# Designing a minibinder against a PRD domain-containing protein

The target is a PRD domain-containing protein from Bacillaceae, and the sequence used here may represent just one domain of it. The binding site is a mostly helical surface, bordered by loops, that mixes hydrophobic and polar side chains. The binder is a 68-residue miniprotein with two helices.

Target sequence: MELQELENRLNILLEQEVIDEHAYAVTIDAYKEVINLLNIERLEQGEMLFTHLPMALTRIGNGEEVEGPDSGMMQEVKNSSNYPKAKSLLGFVERNWVKSLPQEEKDFLKLHFTNVLNINEGVK

Starting binder: SEEAYRKLQRAIELEKEYMEKDLKVVAKALLKSGKEKEAEEVIEEMIESFNNLKNFMIRLHEKAEAKQ

Computed backbone of the complex, before any changes:
């Protein structure tokens, strides 16, 4: 997935009011942060994460419930070599969203950022 | 352990359910915009992304079992 592909997709979601403008902006900025951190132009296997993120942020902004990964997985996620970078990316999203994220979404982002970093750096 | 494996399977199924919910919404939006080719690509890409996540979760489980 390249930036233009993500922008084209998110523009349609914004136009159809699936996502709001703030969620759109934070998602684009998070994508840019990831590719900058990795020094790449094309992100492999980011579609689930970057499709989820803007819709989840929109639901959170509307006061809606979001779901997260099983808590049992999170202990092993913290032991991954890419976890510090994943946590940094979560911090980036939190700062740009400005609003509090529920623990379910924090855990989702920790798991999914760790996985995506692992794939794009070749770390397992 | 069989119990740990069943918990892993449930965790994977939950992530699959999350992917399927998001996919339905995005694919519907793309189809409404006349973007049939993009909808087909999104379906493929999201399923592939989920399969990579599933493999990652399996590897985390295997590492946890090996340390015991």
């Amino acid at each position: 997935m390249e930036l233009q592909e993500l922008e084209n997709r998110l523009n349609i979601l914004l136009e159809q009011e699936v996502i709001d403008e703030h969620a759109y902006a934070v998602t684009i900025d998070a994508y840019k942060e990831v590719i900058n951190l990795l020094n790449i132009e094309r992100l492999e296997q980011g579609e689930m994460l970057f499709t989820h993120l803007p819709m989840a942020l929109t639901r959170i902004g509307n006061g809606e419930e979001v779901e997260g990964p099983d808590s049992g997985m999170m202990q092993e996620v913290k032991n991954s070599s890419n976890y510090p970078k994943a946590k940094s990316l979560l911090g980036f999203v939190e700062r740009n969203w400005v609003k509090s994220l529920p623990q379910e979404e924090k855990d989702f982002l920790k798991l999914h950022f760790t996985n995506v970093l692992n794939i794009n750096e070749g770390v397992k | 352990s069989e119990e740990a494996y069943r918990k892993l399977q449930r965790a994977i199924e939950l992530e699959k359910e999350y992917m399927e919910k998001d996919l339905k919404v995005v694919a519907k939006a793309l189809l409404k915009s006349g973007k049939e080719k993009e909808a087909e690509e999104v379906i493929e890409e999201m399923i592939e992304s989920f399969n990579n996540l599933k493999n990652f979760m399996i590897r985390l489980h295997e590492k946890a079992e090996a340390k015991q």

Every structure and every effect on binding described here comes from computer prediction, not from measurement. Each mutant is built on and compared with the template, the best design up to that point.

## 1. Ser33Thr

Binder Ser33, at the end of helix 1, hydrogen-bonds to target Gln16. Can threonine, which also carries a hydroxyl, stand in?

Result: Predicted binding is reduced, so serine stays. Thr33 touches Gln16 but makes no hydrogen bond. Its extra methyl may keep the hydroxyl from lining up.

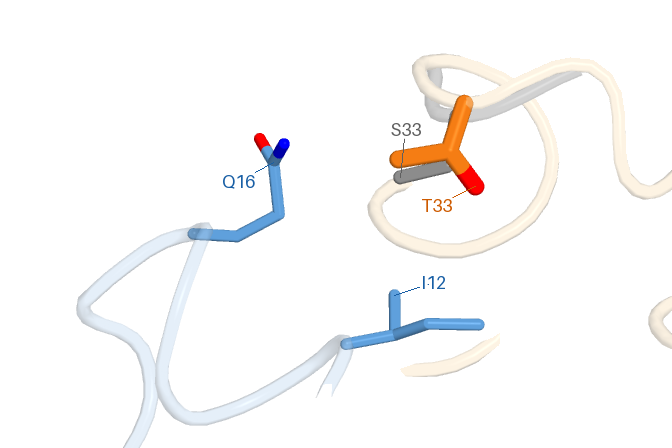
Ser33Thr beside target Ile12 and Gln16, with the old side chain gray, the new one orange and target residues blue. In every panel, a dashed line is a polar contact in that particular model; the discussion ignores those that don't recur across predictions.

## 2. Ser49Asp/Phe56Tyr

In helix 2, Ser49 hydrogen-bonds with target Gln45 and Glu47 and touches Met48, while Phe56 lies against target Leu111, Thr114 and Asn115. What happens when both become more polar?

Result: Predicted binding is unchanged, and the template stands. Asp49 bonds to Gln45 and the backbone of Glu47 and Met48, and Tyr56 keeps Leu111 and Asn115. The pair seems to preserve a small polar residue and a large ring where each already sat.

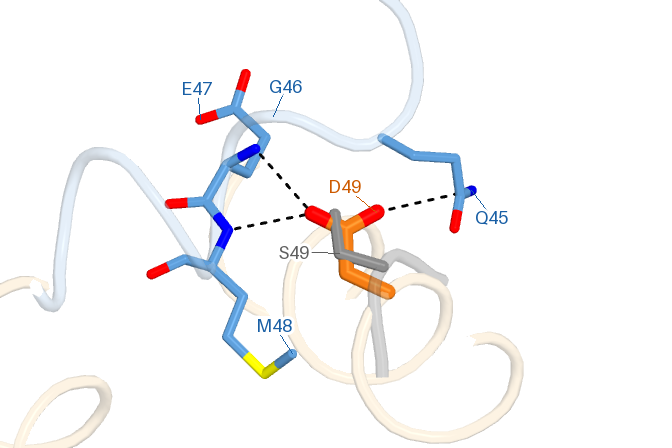
Ser49Asp near target Gln45, Gly46, Glu47 and Met48.

## 3. Leu30Phe

Leu30, late in helix 1, rests against target Ile12. How does an aromatic ring fare here?

Result: The calculation has no real preference, so leucine remains. Phe30 keeps Ile12 and also reaches target Arg9. There appears to be room for a larger hydrophobic group, but no reward for it.

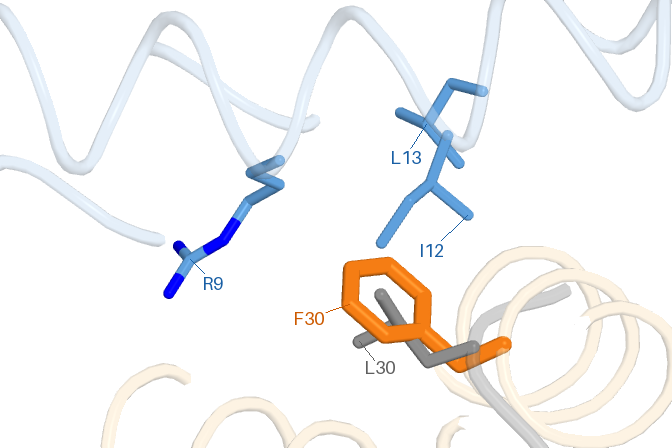
Leu30Phe with target Arg9, Ile12 and Leu13.

## 4. Leu53Lys

Leu53, midway along helix 2, sits among target Met48, Leu111, His112 and Asn115. Can the long chain of lysine fill the same space?

Result: Predicted affinity is much lower, and the mutant is dropped. Lys53 hydrogen-bonds to His112 and still touches Leu111, but loses Met48 and Asn115. The new bond probably cannot pay for burying a charge in a largely hydrophobic spot.

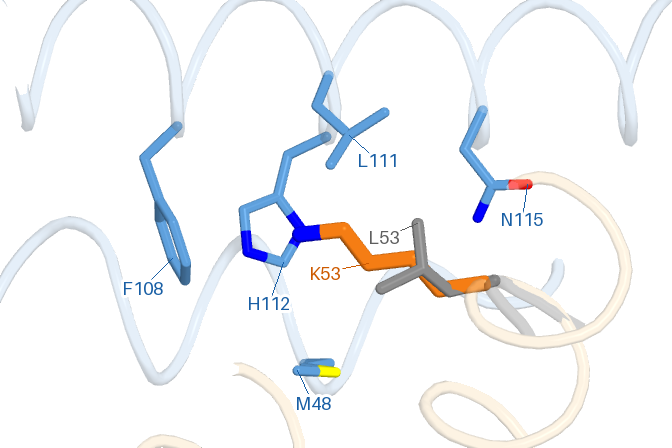
Leu53Lys among target Met48, Phe108, Leu111, His112 and Asn115.

## 5. Lys32Arg/Glu38Lys

Lys32 in helix 1 touches target Gln16, and Glu38 in helix 2 only grazes target Ile12. What comes of exchanging one positive residue for another while reversing a nearby charge?

Result: The mutant is level by the score and is not kept. Arg32 still touches Gln16, and Lys38 has no consistent partner. Both positions likely face enough solvent to absorb these changes.

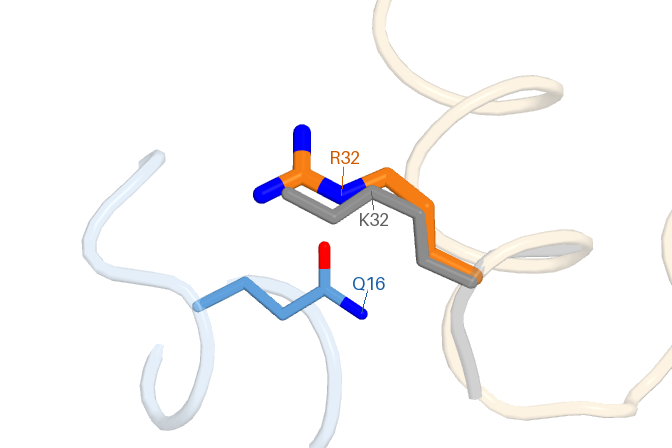
Lys32Arg next to target Gln16.

## 6. Glu15Lys

Glu15 in helix 1 contacts target Leu111 and hydrogen-bonds to His112. Does the sign of its charge matter?

Result: This mutation is expected to reduce affinity, so glutamate stays. Lys15 still bonds to His112 and trades Leu111 for target Met48 and Phe108. The contacts alone do not explain the loss, though a carboxylate may suit the histidine better than an amine does.

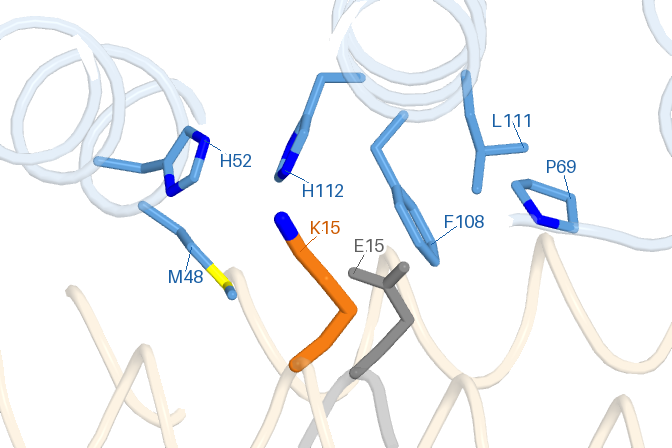
Glu15Lys with target Met48, His52, Phe108, Leu111 and His112.

## 7. Glu45Lys/Asn52Ala

In helix 2, Glu45 forms a salt bridge with target Arg9 but also lies against the like-charged target Glu47. Asn52 hydrogen-bonds to target Gln45 and touches Ile119. What follows from reversing the charge and trimming the amide?

Result: Predicted binding is improved, and this mutant becomes the template. Lys45 lies along Glu47 without the salt bridge to Arg9, and Ala52 simply touches Gln45. Relief of repulsion from Glu47 could contribute, as could alanine's strong preference for helices. Because the mutations come together, neither can be credited alone.

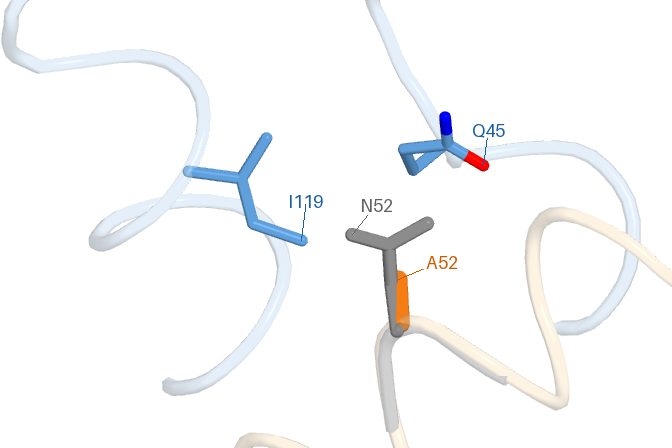
Asn52Ala beside target Gln45 and Ile119.

## 8. Val42Leu

Val42, early in helix 2, leans on target Arg9. What does a longer hydrophobic side chain do?

Result: Predicted affinity holds steady, and valine is retained. Leu42 touches target Glu47 as well as Arg9. Both partners are charged and flexible, so covering more of them may bring little hydrophobic benefit.

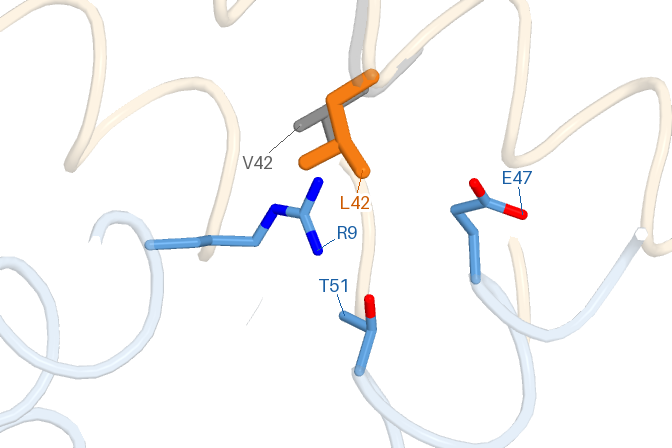
Val42Leu near target Arg9, Glu47 and Thr51.

## 9. Leu14Asn

Leu14 in helix 1 just brushes Gly68 and Asp70 in a target loop. How does a polar amide compare?

Result: No change in affinity is expected, and Leu14 stays. Asn14 makes no lasting contact with the target, suggesting that the position contributes little in this pose.

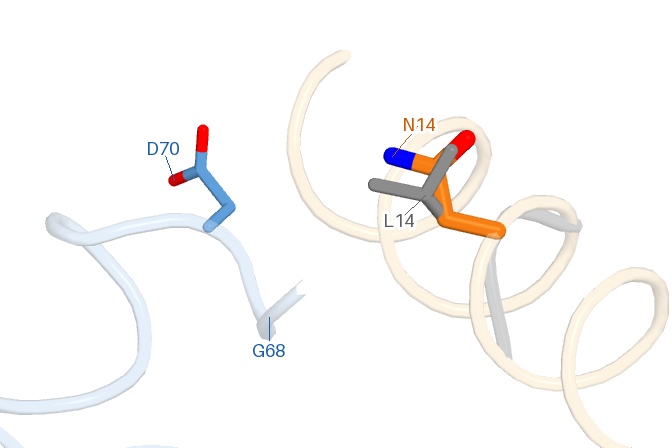
Leu14Asn facing target Gly68 and Asp70.

## 10. Ala64Ile

Ala64, near the end of helix 2, touches target Glu76. What is the effect of a bulkier, branched residue?

Result: The calculation rates the two about equally, so alanine remains. Ile64 also touches only Glu76, and its added carbons apparently find no hydrophobic partner.

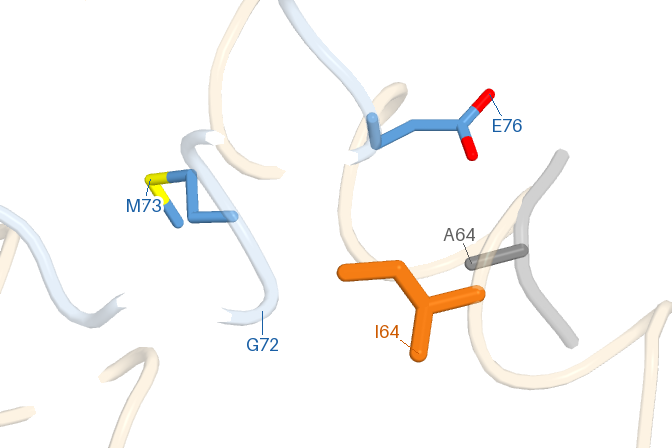
Ala64Ile with target Gly72, Met73 and Glu76.

## 11. Tyr18Thr/Glu48Leu

Tyr18 in helix 1 contacts target Glu67, Gly68 and Phe108 and hydrogen-bonds to the Gly68 backbone. Binder Glu48, in helix 2, now only skims target Gln45. What happens without the ring and the acid?

Result: Predicted binding is essentially unchanged, and the template is kept. Thr18 settles against target Met48 and His52, while Leu48 stays marginal. The tyrosine's hold on the loop seems dispensable, although the new contacts or the second mutation could offset its loss.

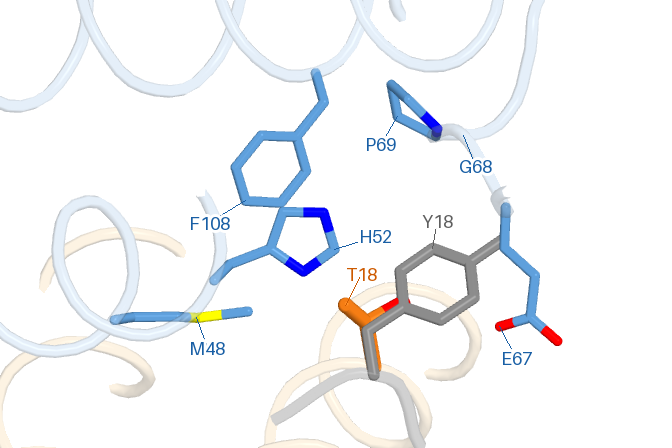
Tyr18Thr amid target Met48, His52, Glu67, Gly68 and Phe108.

## 12. Lys67Thr

Lys67, at the tail of helix 2, makes a glancing contact with target Asn79. Does a short, neutral residue behave differently?

Result: The mutant is neither superior nor inferior by the score, and lysine stays. Thr67 has no stable target contact, so there was probably little to lose.

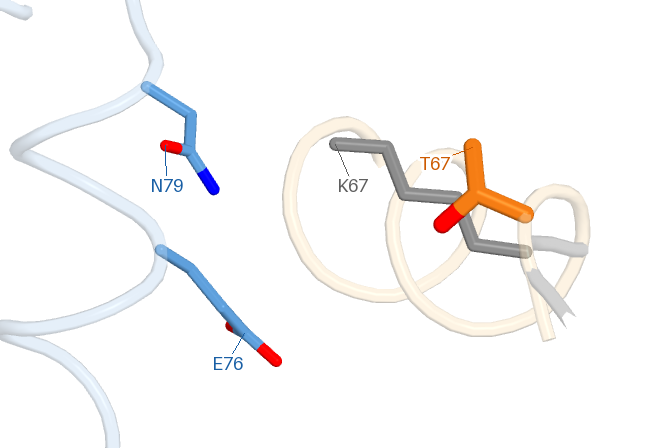
Lys67Thr near target Glu76 and Asn79.

## 13. Leu60Ile

Leu60 in helix 2 nestles against target Met73, Glu76 and Val77. Does it matter where the side chain branches?

Result: Predicted affinity is about the same, so leucine is retained. Ile60 meets the same partners, suggesting that this patch accepts either hydrophobic shape.

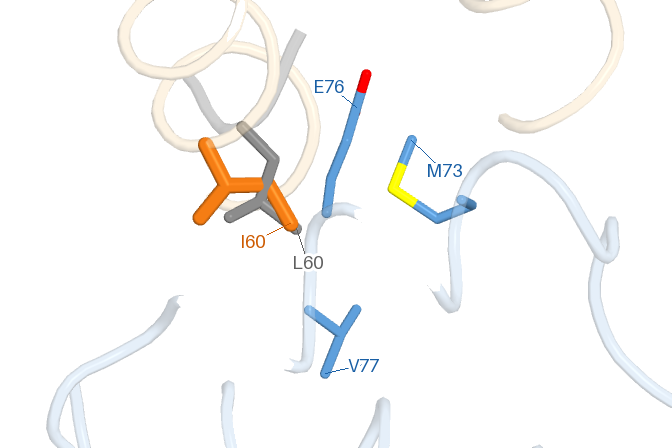
Leu60Ile against target Met73, Glu76 and Val77.

## 14. Met19Ile

Met19 in helix 1 lies against target Met48. Can isoleucine do the same job?

Result: The mutation is disfavored by the calculation and set aside. Ile19 still touches Met48, so no lost partner accounts for the drop. A flexible methionine may mold to this spot better than a residue that branches next to the backbone.

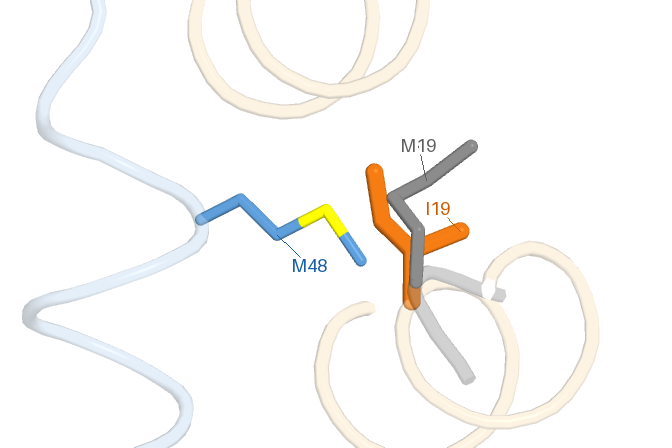
Met19Ile beside target Met48.

## 15. Ser49Leu/Phe56His

Ser49 now touches target Gln45 and hydrogen-bonds with it and with the Met48 backbone. Phe56 still covers target Leu111, Thr114 and Asn115. How do leucine and histidine fare in their places?

Result: Predicted binding is sharply reduced, and the template stands. The binder cannot be placed reliably, so there are no new contacts to interpret. Leucine cannot make side-chain hydrogen bonds, and histidine is smaller and more polar than phenylalanine. Either could be responsible, and the tolerated Asp49/Tyr56 pair fits both explanations.

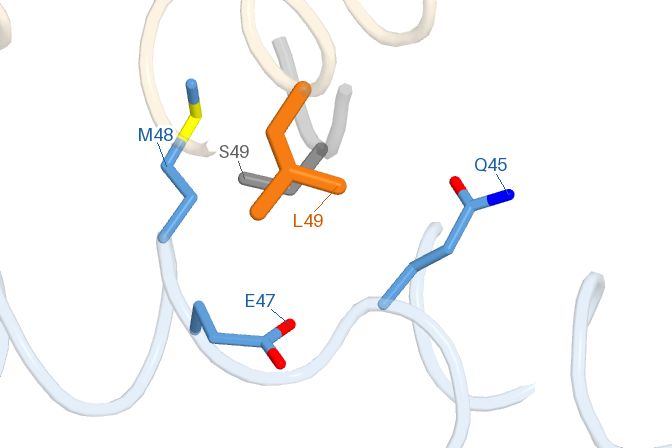
Ser49Leu with target Gln45, Glu47 and Met48.

## 16. Asp22Glu

Asp22 in helix 1 sits against target His52 and Met55. What does lengthening the acid by a carbon do?

Result: Predicted affinity is lower, so the mutation is not adopted. Glu22 gains a hydrogen bond to His52 and a salt bridge with target Arg59, while binder Val26 loses Met55 and Tyr18 leaves Gly68. The new polar bonds may not repay the cost of holding a charge against Met55 and disturbing nearby packing.

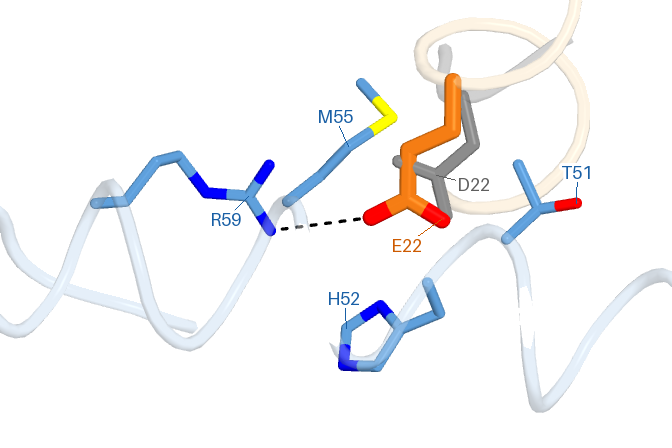
Asp22Glu near target Thr51, His52, Met55 and Arg59.

## 17. Phe50Arg

Phe50 in helix 2 contacts target Met48. Can arginine's long chain and flat tip replace the ring?

Result: The mutant is far inferior by the score and is discarded. Arg50 still reaches Met48, but it brings a charge into the hydrophobic cluster around that residue. Losing the ring may also loosen the packing between the binder's helices.

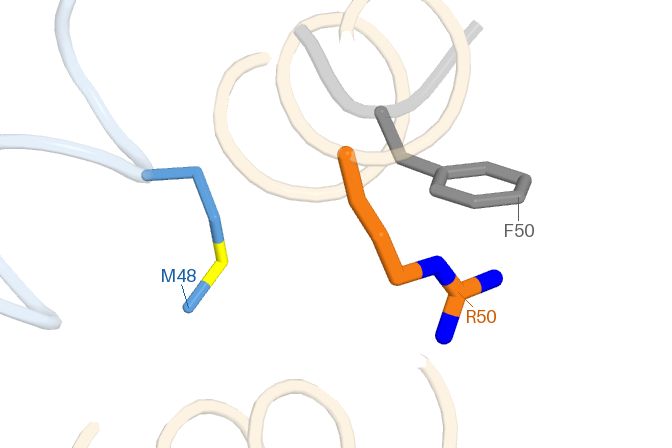
Phe50Arg next to target Met48.

## 18. Asp22Leu

Asp22 still lies against target His52 and Met55. What if it is replaced by a hydrophobic residue of similar size?

Result: The mutation is expected to enhance affinity, and it joins the template. The binder shifts on the target, bringing Leu22 against target Thr51. Binder Tyr18 leaves the loop for target His52, Met55, Ala56 and Arg59, and binder Arg6 forms a salt bridge with target Glu67. Removing the charge plausibly lets helix 1 settle onto this surface, which a longer acid would not allow.

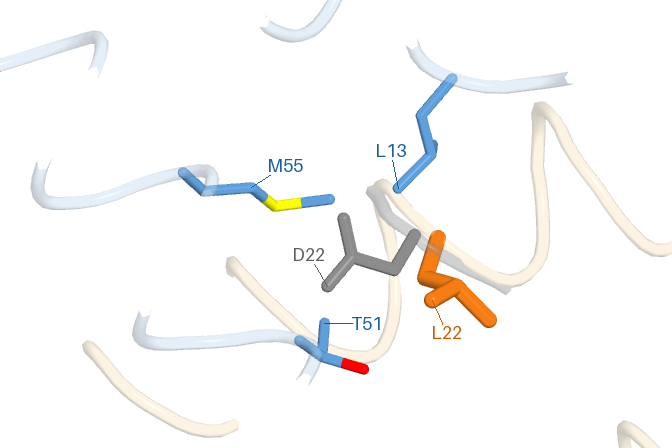
Asp22Leu with target Leu13, Thr51 and Met55, the old binder overlaid on the new pose.

## The final design

The best design carries Asp22Leu/Glu45Lys/Asn52Ala. Its predicted binding is greatly improved over the start, and its interface is modelled with confidence.

Final binder: SEEAYRKLQRAIELEKEYMEKLLKVVAKALLKSGKEKEAEEVIEKMIESFNALKNFMIRLHEKAEAKQ

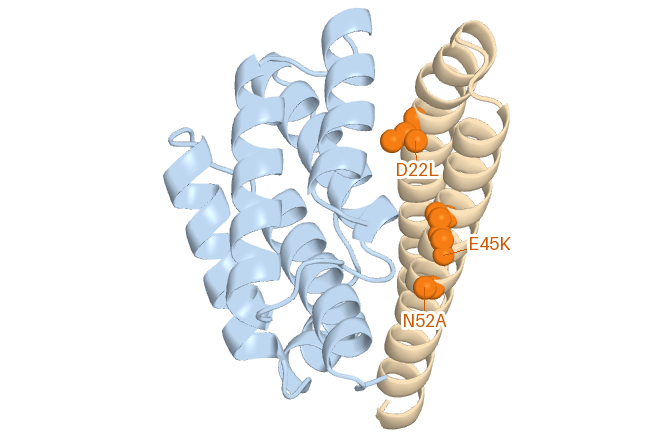
The final complex, with the target pale blue, the binder pale orange and side chains that differ from the start as orange spheres.

## What this target wants from a binder

The predictions favor a hydrophobic center around target Met48, supplied by binder Met19, Phe50 and Leu53. A positive charge at 50 or 53 is heavily disfavored, and even isoleucine at 19 lowers predicted affinity. Beside target Thr51, binder position 22 does better with leucine than with either acid. Toward the end of helix 2, leucine or isoleucine at 60 covers target Met73 and Val77.

Among polar residues, the calculation prefers Glu15 to lysine opposite target His112. It also prefers Ser33 to threonine, though that comparison predates the shift in pose. A small hydrogen-bonding residue at 49 and a large aromatic ring at 56 are the safer combination, and leucine with histidine is one to avoid. Lys45 and Ala52 are favored as a pair, near target Glu47 and Gln45 respectively.

Extra bulk at binder positions 30, 42 and 64 brings no predicted gain. Positions 14, 18 and 67 tolerate change in the earlier pose, but they make new contacts in the final one and may be less free there. Overall, the predictions favor keeping the center of the interface hydrophobic and well fitted, and an added hydrogen bond or salt bridge does not by itself raise predicted affinity.